Designing a Helical Minibinder against a Cobalt-Precorrin Methyltransferase

The target is the putative cobalt-precorrin-6Y C(15)-methyltransferase [decarboxylating] from Vibrio.

Target sequence: MKDSEFLRADKVPMTKQEVRAVVLDRLALGQAQRFVDVGAGTGSVAIEAALRFPELAVTAIEKNDHAVAIMQQNLSHHAVAHIELVQAIAPCELSVAADAIFIGGSGGNLTAIIDWALAHLTEQGRLVMTFILQDNLHQALEHLKNCPIRDLDCTQIMVSPMTPLGSSYYFKPNNPTFVISCTRCTKGSAQ

Starting binder sequence: MSKKEVLEEVLEMVVELVEEYPEYFDNQQYRQYEEFEAEMIIEALEEGQDDIAEQLMEDLLEFLEEIVEESGDSKLEGIFEEMEEFFEENQ

A model of the two together, with the target as the first chain:
């Protein structure tokens, strides 16, 4: 889906369309029954996931009042009824394990959120995270070394959309975004 | 203040902010973009293309805002908000 298909609110970040396409690929949702979007923001990842996979059970977690309000507008705008929107702060209680969890940035408590996510994933479940700050990336990669995971991957995505400028155009760069993905795996993790 | 004077002041504020917070802004890819955008803004102003310079400034501030928001640094957020307000009030 294009970024322009989502309503935006001030101070509510959104995972942009090229990064969102990679995030959705890394989540491997075609084999998933349950997906959790942590820090859902505008709902762009959760909504695109729900529209692409109609049988997928989607939970979106968001603490911010403005983000919850704009996500509710986006749910109505896209006629999406099967997303459970939970206003909470992760780590929080989940009633059922998920097959995939997305964490779109962190304002803090990153290591606790990673541990919480892995504890709430099914065996072989997928964890995907995004960062634009290298210190946050470094903290996540260092913590994951000690986690029960396999197939750790990290890629940096550089996107510069062609943008009108006067009678011409330029390539306006988005912030380079790191996408981390891994699989929960407790077998053989004796470390 | 003229549009040119406002945009020149905002550019100075951006340079000072980036230099004060290297922990968020001191990477090769960001610095190349910021320097490139600043040069484009200056060139547009020198050519009397104030609307182009204004669009480029809006694009630069949006780019910086995403970094500021991920930082969670309330002092940086406050400084950035003051800069945005100055830019917007002088449109």
């Amino acid at each position: 889906m294009k970024d322009s298909e989502f309503l935006r609110a001030d101070k509510v970040p959104m995972t942009k369309q090229e990064v969102r396409a990679v995030v959705l690929d890394r989540l491997a949702l075609g084999q998933a029954q349950r997906f959790v979007d942590v820090g859902a923001g505008t709902g762009s990842v959760a909504i695109e996931a729900a529209l692409r996979f109609p049988e997928l059970a989607v939970t979106a977690i968001e603490k911010n009042d403005h983000a919850v309000a704009i996500m509710q507008q986006n749910l109505s705008h896209h006629a999406v009824a099967h997303i459970e929107l939970v206003q909470a702060i992760a780590p929080c209680e989940l009633s059922v394990a998920a097959d995939a969890i997305f964490i779109g940035g962190s304002g803090g408590n990153l290591t606790a959120i990673i541990d919480w996510a892995l504890a709430h994933l099914t065996e072989q479940g997928r964890l995907v995270m995004t960062f634009i700050l290298q210190d946050n990336l470094h903290q996540a990669l260092e913590h994951l070394k000690n986690c029960p995971i396999r197939d750790l991957d990290c890629t940096q995505i550089m996107v510069s959309p062609m943008t009108p400028l006067g009678s011409s155009y330029y390539f306006k760069p988005n912030n380079p975004t790191f996408v981390i993905s891994c699989t929960r795996c407790t077998k053989g993790s004796a470390q | 203040m003229s549009k040119k004077e406002v945009l020149e002041e905002v550019l100075e504020m951006v340079v000072e902010l980036v230099e004060e917070y290297p922990e968020y802004f001191d990477n090769q890819q960001y610095r190349q973009y910021e320097e490139f955008e600043a040069e484009m803004i200056i060139e547009a102003l020198e050519e009397g293309q104030d609307d182009i310079a204004e669009q480029l400034m809006e694009d630069l501030l949006e780019f910086l805002e995403e970094i500021v928001e991920e930082s969670g640094d309330s002092k940086l957020e406050g400084i950035f908000e003051e800069m945005e307000e100055f830019f917007e009030e002088n449109q």

Every structure and every verdict on binding in these pages is computed, not measured at the bench.

1. Once Glu65Ser/Glu70Leu/Glu81Leu is introduced, the interaction between this binder and the target is predicted to weaken greatly, so the working design remains the starting one. Glu70, on helix 3, begins with a rich set of contacts: it packs on the target's Phe131, Ile132 and Leu133, and its side chain hydrogen-bonds to the backbone of Ile132 and Leu133 and to Asn136. Leu70 keeps only the packing on Ile132 and Leu133. On helix 4, Glu81 gives up a salt bridge with the target's Lys11, while Ser65 loses a mere brush with that same lysine. A likely factor is that leucine cannot form hydrogen bonds through its side chain.

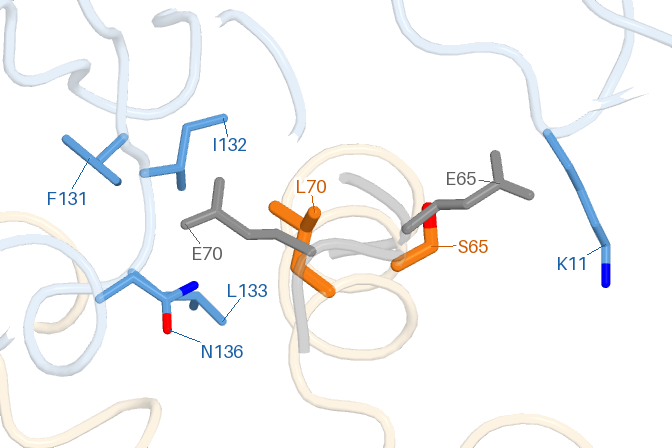
Glu70Leu and Glu65Ser near the target's Lys11, Phe131, Ile132, Leu133 and Asn136, with the old side chains in gray, the new ones in orange and the target's residues in blue. Here and below, any dashes link polar atoms that lie close in one sampled model; the description keeps to bonds found in a majority of the models.

2. The Tyr33Gln/Glu37Arg/Glu66Ala/Glu70Tyr variant is predicted to show far weaker binding than the working design, which is kept. Before the change, Tyr33 on helix 2 packs on the target's Pro173, and Glu37 only grazes Tyr170. On helix 3, Glu66 makes a salt bridge with the target's Lys16 and a hydrogen bond to Asn175, and Glu70 holds the contacts described above. The model of the variant is too uncertain to say what the new residues touch. One plausible cost is the loss of negative charge at position 66, since alanine cannot pair with a lysine.

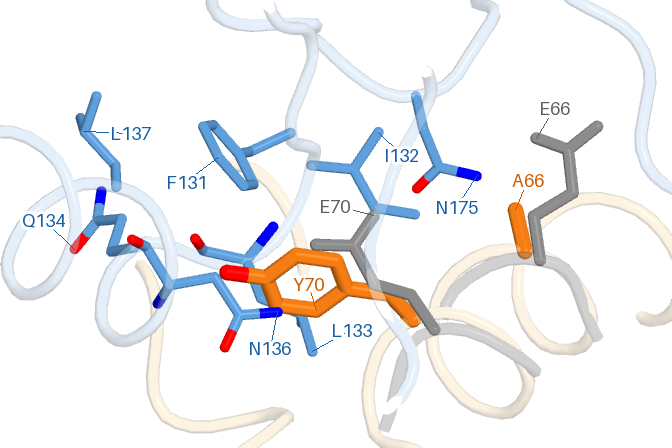
Glu70Tyr and Glu66Ala, with the variant laid onto the earlier design's pose, near the target's Ile132, Leu133, Asn136 and Asn175.

3. Binding of the target by this binder after Asn27Leu/Gln29His/Tyr33Met/Glu70Ile is predicted to deteriorate greatly, and the working design stands. Leu27, in the loop before helix 2, now packs on the target's Gln134, which Asn27 only grazed. His29 trades a hydrogen bond to Gln156 and packing on Met158 for packing on Pro176. Met33 still packs on Pro173 and adds Pro176. Ile70 keeps its packing on Ile132 and Leu133 but loses every hydrogen bond Glu70 made. The new greasy contacts probably do not repay the lost polar ones, though four mutations together leave the blame shared.

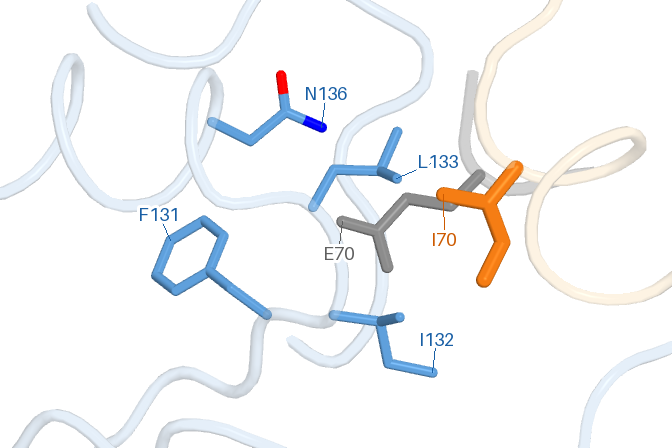
Glu70Ile near the target's Phe131, Ile132, Leu133 and Asn136.

4. Interface score for Glu37Phe/Glu81Asp/Glu85Asp against the target: likely better than that of the working design. All three mutations are carried forward. On helix 2, Phe37 packs on the target's Tyr170 and Pro173, where Glu37 had only grazed Tyr170. Asp81 keeps the salt bridge with Lys11, and position 85 has no steady contact before or after. Nearby, the binder's Phe36 now packs on Tyr170, Tyr33 reaches Pro176, and Asn27 hydrogen-bonds to Gln134. An aromatic ring probably suits a surface of tyrosine and proline better than a charged side chain does, although the variant does not isolate position 37.

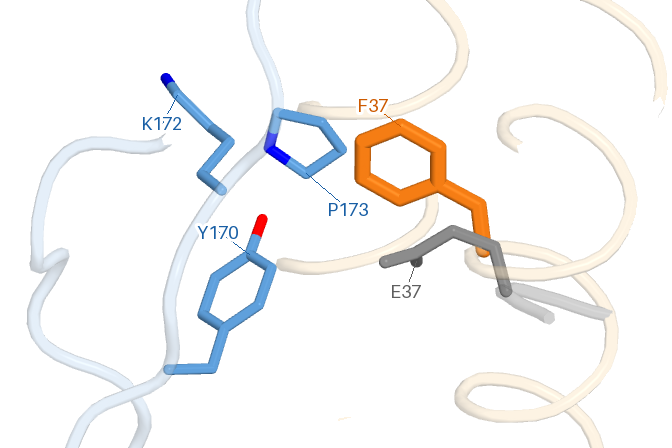
Glu37Phe near the target's Tyr170, Lys172 and Pro173.

5. Once Gln55Glu/Glu62Pro/Ser71Asn/Glu84Lys is introduced, the interaction between this binder and the target is expected to weaken greatly; none of the four is kept. On helix 3, Gln55 hydrogen-bonds to the backbone of the target's Pro164 and packs on Leu165, whereas Glu55 bonds to the backbone of Gly166 instead. Glu62 has salt bridges with the target's Arg8 and Lys172, and Pro62 has no steady contact. Lys84, on helix 4, likewise loses a salt bridge with Lys11. Asn71 does gain a hydrogen bond to Asn136. Removing negative charge that faces basic target residues is a probable part of the loss.

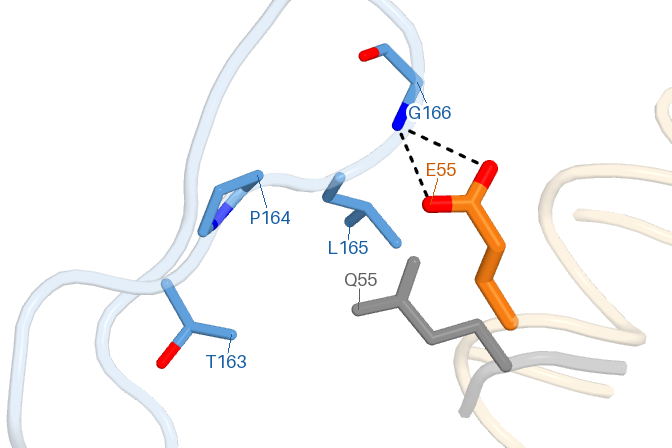
Gln55Glu near the target's Thr163, Pro164, Leu165 and Gly166.

6. The Phe36Tyr/Ile67Ala/Leu76Ala variant is predicted to show binding on par with the working design, which is left as it was. Tyr36, on helix 2, still packs on the target's Pro173 but no longer on Tyr170. Ala67, on helix 3, gives up Ile67's packing on Asn175, and position 76 touches nothing steadily in either version. Elsewhere the binder's Tyr24 comes to pack on Leu133 and Phe63 on Pro176, while Asn27, Tyr30 and Glu62 each lose a polar contact. The contacts do not explain why these shifts balance out.

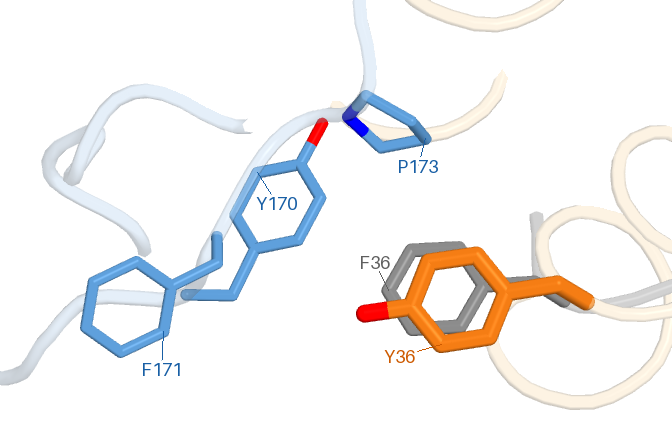
Phe36Tyr near the target's Tyr170, Phe171 and Pro173.

7. Binding of the target by this binder after Gln29His/Met40Val/Phe63Ser/Ile67Asp is predicted to deteriorate greatly, and the working design is retained. Its Gln29 hydrogen-bonds to the target's Gln156, and Met40, also on helix 2, packs on Tyr170. On helix 3, Phe63 packs on Asn174 and Asn175 and its backbone hydrogen-bonds to Asn175, while Ile67 packs on Asn175. The variant's placement cannot be trusted, so its new contacts are unknown. Serine's small size may be one problem, as it offers far less surface than phenylalanine.

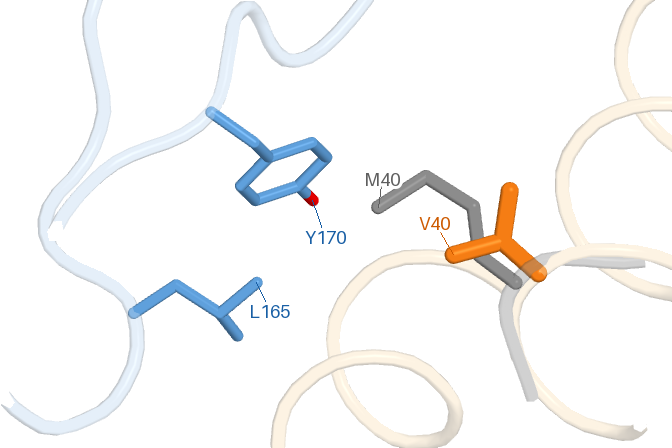
Met40Val, with the variant laid onto the earlier design's pose, near the target's Leu165 and Tyr170.

8. Interface score for Tyr24Asp/Phe63Ile/Glu70Lys against the target: likely far worse than that of the working design, which does not change. Asp24, in the loop before helix 2, grazes the target's Leu133 much as Tyr24 did. Ile63 packs on Pro173 rather than on Asn174 and Asn175, though its backbone bond to Asn175 survives. Lys70 still packs on Ile132 and Leu133, but its side chain now hydrogen-bonds to the backbone of Gly104 instead of to Ile132, Leu133 and Asn136. The binder's Glu62 and Glu66 also lose salt bridges with Arg8 and Lys16. Reversing the charge at position 70 may well contribute.

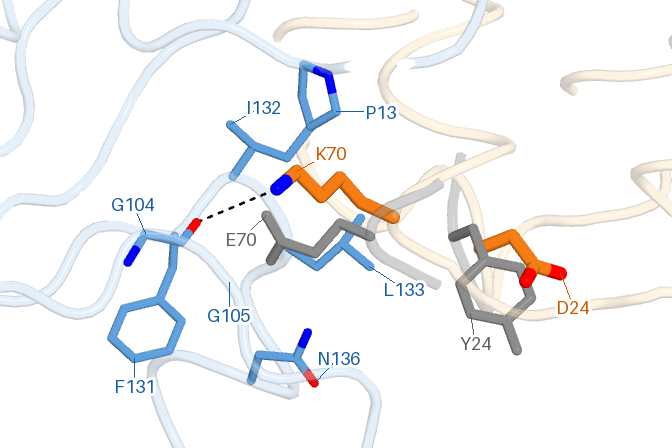
Glu70Lys and Tyr24Asp near the target's Gly104, Ile132, Leu133 and Asn136.

9. Once Met40Lys/Phe63Val/Glu66Met/Glu70Asp is introduced, the interaction between this binder and the target is predicted to weaken greatly, and the mutations are dropped. Lys40 loses Met40's packing on the target's Tyr170. Val63 keeps its backbone bond to Asn175 but not the packing on Asn174 and Asn175. Met66 packs on Ile132, giving up the salt bridge with Lys16 and the hydrogen bond to Asn175. Asp70 retains much of Glu70's role, including a side-chain bond to the backbone of Leu133. The uncharged Met66 probably serves poorly opposite a lysine, but no single change can be held responsible.

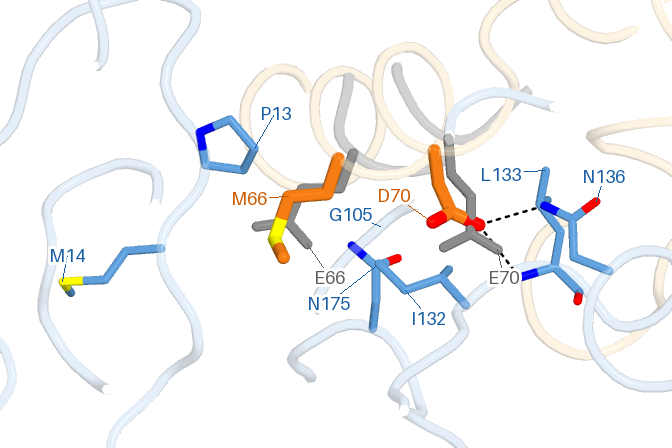
Glu70Asp and Glu66Met near the target's Ile132, Leu133, Asn136 and Asn175.

10. The Tyr30Ile/Ile52Val/Glu69Tyr/Glu84Phe variant is predicted to show stronger binding than the working design, and all four mutations are carried forward. Ile30, on helix 2, loses a side-chain hydrogen bond to the backbone of the target's Ile132. Val52, on helix 3, keeps its packing on Leu165 but not on Gly166. Tyr69 packs on both Lys11 and Pro13, where Glu69 packed on Lys11 alone. Phe84 swaps a salt bridge with Lys11 for packing on Asp10. The added aromatic surface at position 69 is a reasonable candidate for the gain, though the four changes are not separated.

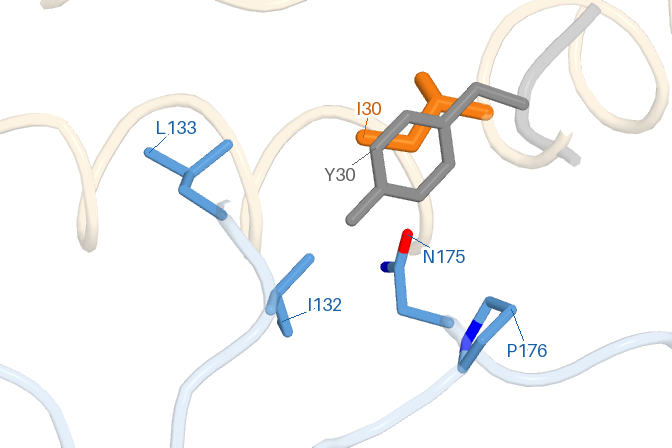
Tyr30Ile near the target's Ile132, Leu133, Asn175 and Pro176.

11. Binding of the target by this binder after Phe37His/Phe63Tyr/Glu65Phe is predicted to deteriorate, and the working design stays in place. Phe37 packs on the target's Tyr170, Lys172 and Pro173; His37 replaces all of that with one hydrogen bond to Tyr170. Tyr63 repeats the contacts of Phe63. Phe65 packs on Lys11 and Pro13, giving up Glu65's hydrogen bond to the backbone of Lys11. The binder's Tyr33 also loses its packing on Met158 and Pro176. Histidine's smaller, more polar ring may be a weaker match than phenylalanine for this patch.

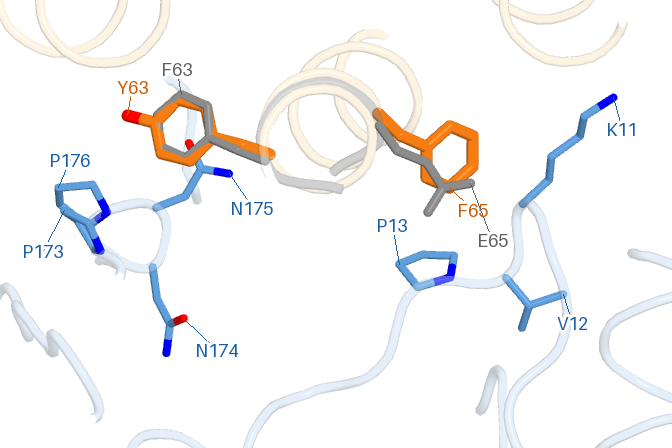
Phe63Tyr and Glu65Phe near the target's Lys11, Pro13, Asn174 and Asn175.

12. Interface score for Tyr24Phe/Asp59Arg/Ser71Asn against the target: likely far worse than that of the working design, which is kept. Phe24 packs on the target's Leu133 just as Tyr24 does. On helix 3, Asp59 makes a salt bridge with Lys172 and a hydrogen bond to Tyr170; Arg59 loses both and puts a second positive charge beside Lys172. Asn71 gains hydrogen bonds to Gly108 and Asn136. Repulsion between like charges at position 59 is the most natural explanation, though not a proven one.

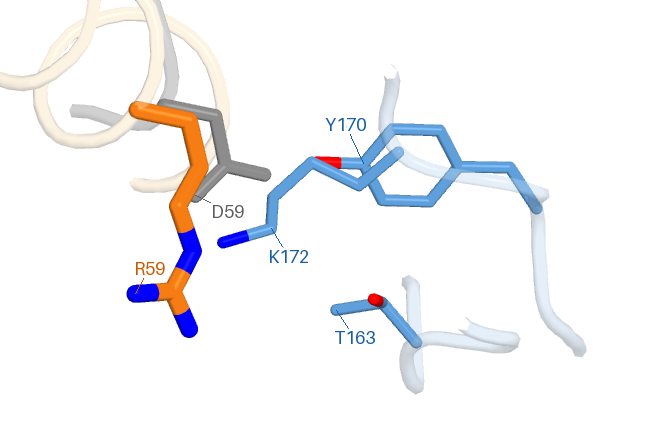
Asp59Arg near the target's Thr163, Tyr170 and Lys172.

13. Once Tyr33Asn/Gln49Arg/Glu58Asp/Phe63Tyr is introduced, the interaction between this binder and the target is expected to persist essentially unaltered, so the working design does not change. Asn33 packs only on the target's Pro173, where Tyr33 also covers Met158 and Pro176. Positions 49 and 58 have no steady target contact in either version. Tyr63 keeps all the contacts of Phe63 and adds a side-chain hydrogen bond to Asn175. That extra bond at position 63 may help to offset what is lost at position 33.

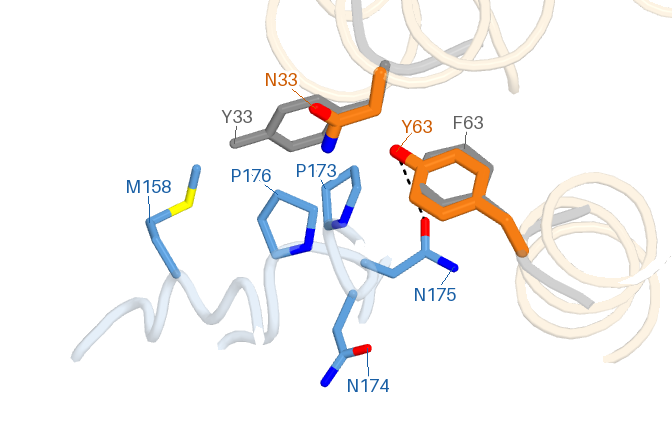
Phe63Tyr and Tyr33Asn near the target's Met158, Pro173, Asn174, Asn175 and Pro176.

14. The Phe37Pro/Phe63Asp/Glu66Asp variant is expected to show far weaker binding than the working design, which is retained. Pro37 has no steady contact, so the packing on the target's Tyr170, Lys172 and Pro173 disappears. Asp63 gains a salt bridge with Lys172 and still packs on Asn175, but the binder's Asp59 and Glu62 both lose their own salt bridges with that lysine. Asp66 only grazes Pro13, Ile132 and Asn175, without Glu66's salt bridge to Lys16. Aspartate is shorter than glutamate, which may be why the charge alone does not suffice there.

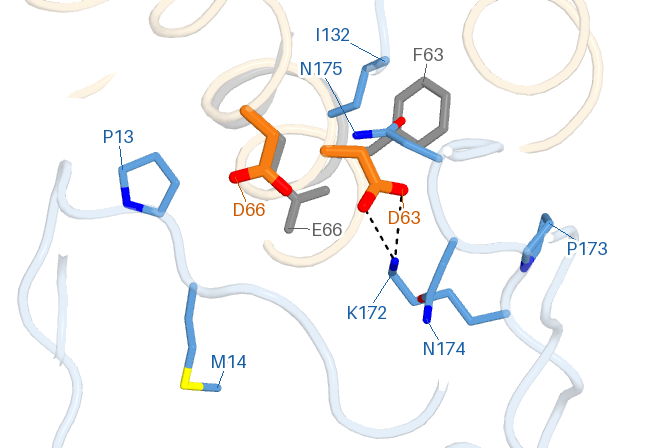
Phe63Asp and Glu66Asp near the target's Ile132, Lys172, Asn174 and Asn175.

15. Binding of the target by this binder after Tyr24Glu/Asp59Ser/Glu66Gln is predicted to deteriorate, and the mutations are set aside. Glu24 merely grazes the target's Leu133, on which Tyr24 packs. Ser59 keeps the hydrogen bond to Tyr170 and the packing on Lys172 but loses the salt bridge. Gln66 similarly keeps the hydrogen bond to Asn175 and loses the salt bridge with Lys16. Two neutral side chains now stand where negative ones faced lysines, and this probably accounts for part of the decline.

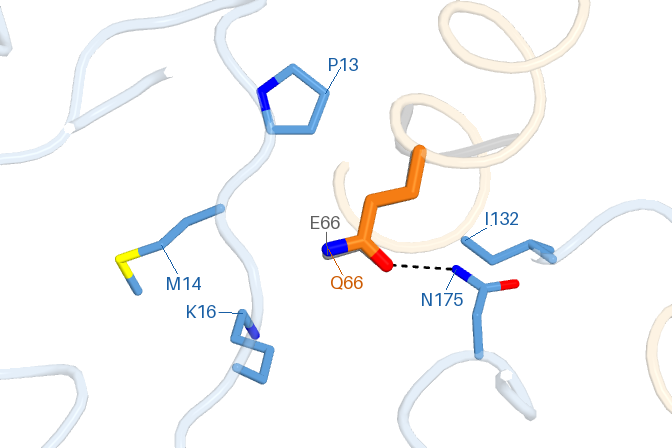
Glu66Gln near the target's Pro13, Met14, Lys16, Ile132 and Asn175.

16. Interface score for Gln55Asn/Glu62Ser/Phe63Asp/Tyr69Pro against the target: likely far worse than that of the working design, which remains. All four positions lie on helix 3. Asn55 loses the hydrogen bond to the backbone of the target's Pro164 and just grazes Leu165. Ser62 loses salt bridges with Arg8, Lys16 and Lys172. Asp63 recovers salt bridges with the two lysines but no longer packs on Asn174. Pro69 keeps Pro13 and loses Lys11. Proline tends to disrupt a helix, which may add to the damage.

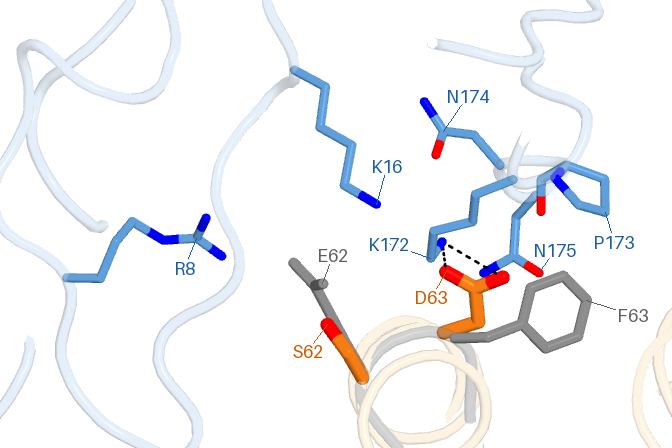
Phe63Asp and Glu62Ser near the target's Arg8, Lys16, Lys172, Asn174 and Asn175.

17. Once Tyr33Ser/Val52Ile/Glu70Trp is introduced, the interaction between this binder and the target is predicted to hold at about the same strength, and the working design is kept. Ser33 packs only on the target's Pro173. Ile52 packs on Gly166 as well as Leu165. Trp70 loses all of Glu70's hydrogen bonds, yet packs on Pro13, Gly105, Ser106 and Leu133. Tryptophan's large aromatic surface may make up for the missing polar contacts, something the smaller Leu70 and Ile70 did not achieve in their own variants.

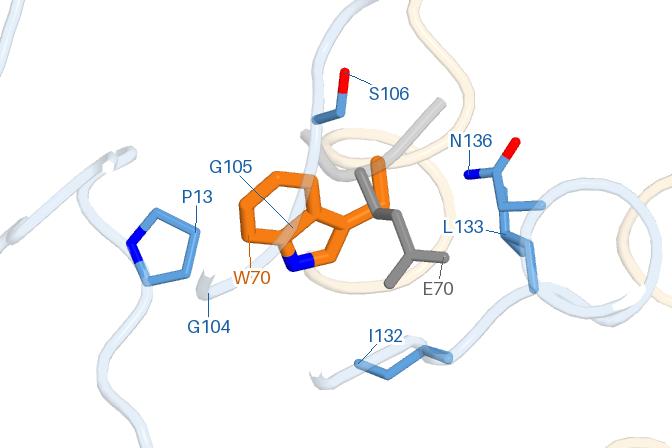
Glu70Trp near the target's Pro13, Gly105, Ser106, Ile132, Leu133 and Asn136.

18. The Ile42Ala/Phe63Tyr/Glu65Met/Tyr69Asp variant is predicted to show binding on par with the working design, so nothing is carried forward. Position 42 has no steady target contact in either version. Tyr63 again reproduces the contacts of Phe63. Met65 packs on the target's Lys11, Val12 and Pro13 in place of Glu65's hydrogen bond to the backbone of Lys11, and Asp69 packs on Pro13 but not on Lys11. The packing gained by the greasier Met65 may offset what Tyr69 gives up.

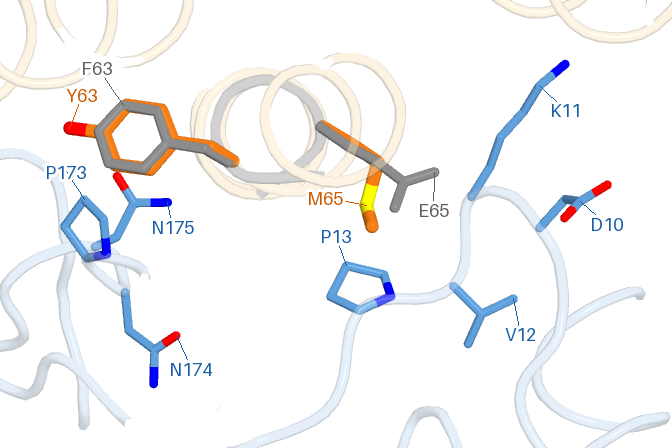
Phe63Tyr and Glu65Met near the target's Lys11, Val12, Pro13, Asn174 and Asn175.

The overall best is therefore the working design from paragraph 10. It carries Glu37Phe, Glu81Asp and Glu85Asp together with Tyr30Ile, Ile52Val, Glu69Tyr and Glu84Phe, and is predicted to bind far better than the starting design.

Final binder sequence: MSKKEVLEEVLEMVVELVEEYPEYFDNQQIRQYEEFFAEMIIEALEEGQDDVAEQLMEDLLEFLEEIVYESGDSKLEGIFDEMFDFFEENQ

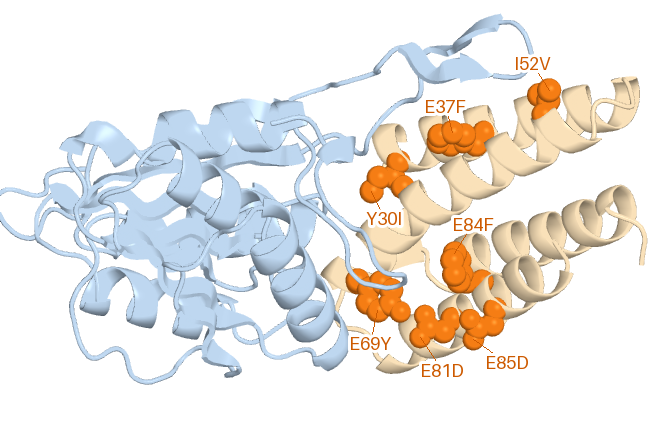
The whole final complex, with the target in pale blue, the binder in pale orange and the side chains that differ from the start shown as orange spheres.

What this target wants from a binder, as far as the predictions go, is a negatively charged helix flanked by aromatic and greasy side chains.

The charge belongs on helix 3. The predictions favor acidic residues at positions 59, 62 and 66, facing the target's Arg8, Lys16 and Lys172. Every variant that neutralizes or reverses one of them is predicted to be worse, always in company with other mutations. At position 66 even aspartate appears in a losing variant, so glutamate is the safer choice. On helix 4, aspartate at position 81 keeps the salt bridge with Lys11.

Position 70 favors glutamate, which combines packing with hydrogen bonds along the target's Ile132 to Asn136. Leucine, isoleucine, tyrosine, lysine and aspartate all occur in variants predicted to be far worse; only tryptophan holds level. Position 55 favors glutamine, since both glutamate and asparagine accompany large predicted losses.

Aromatic rings are favored at position 37, against Tyr170, Lys172 and Pro173, and at position 63, against Asn174 and Asn175. At 63, tyrosine stands in for phenylalanine in two variants that hold level and one that falls, whereas serine, valine, isoleucine and aspartate appear only in variants predicted to be far worse. Methionine at position 40 is worth keeping against Tyr170, as valine and lysine both come with large predicted losses.

Other positions look more forgiving. Asparagine or serine at 33, methionine at 65 and aspartate at 69 all occur in variants that hold level. What the predictions advise against is positive charge near the target's lysines, proline within helices 2 and 3, and uncharged replacements for the acidic residues at 59, 62 and 66. Because the mutations were always made in groups, each of these lessons is a suspicion rather than a proof, best tested one change at a time.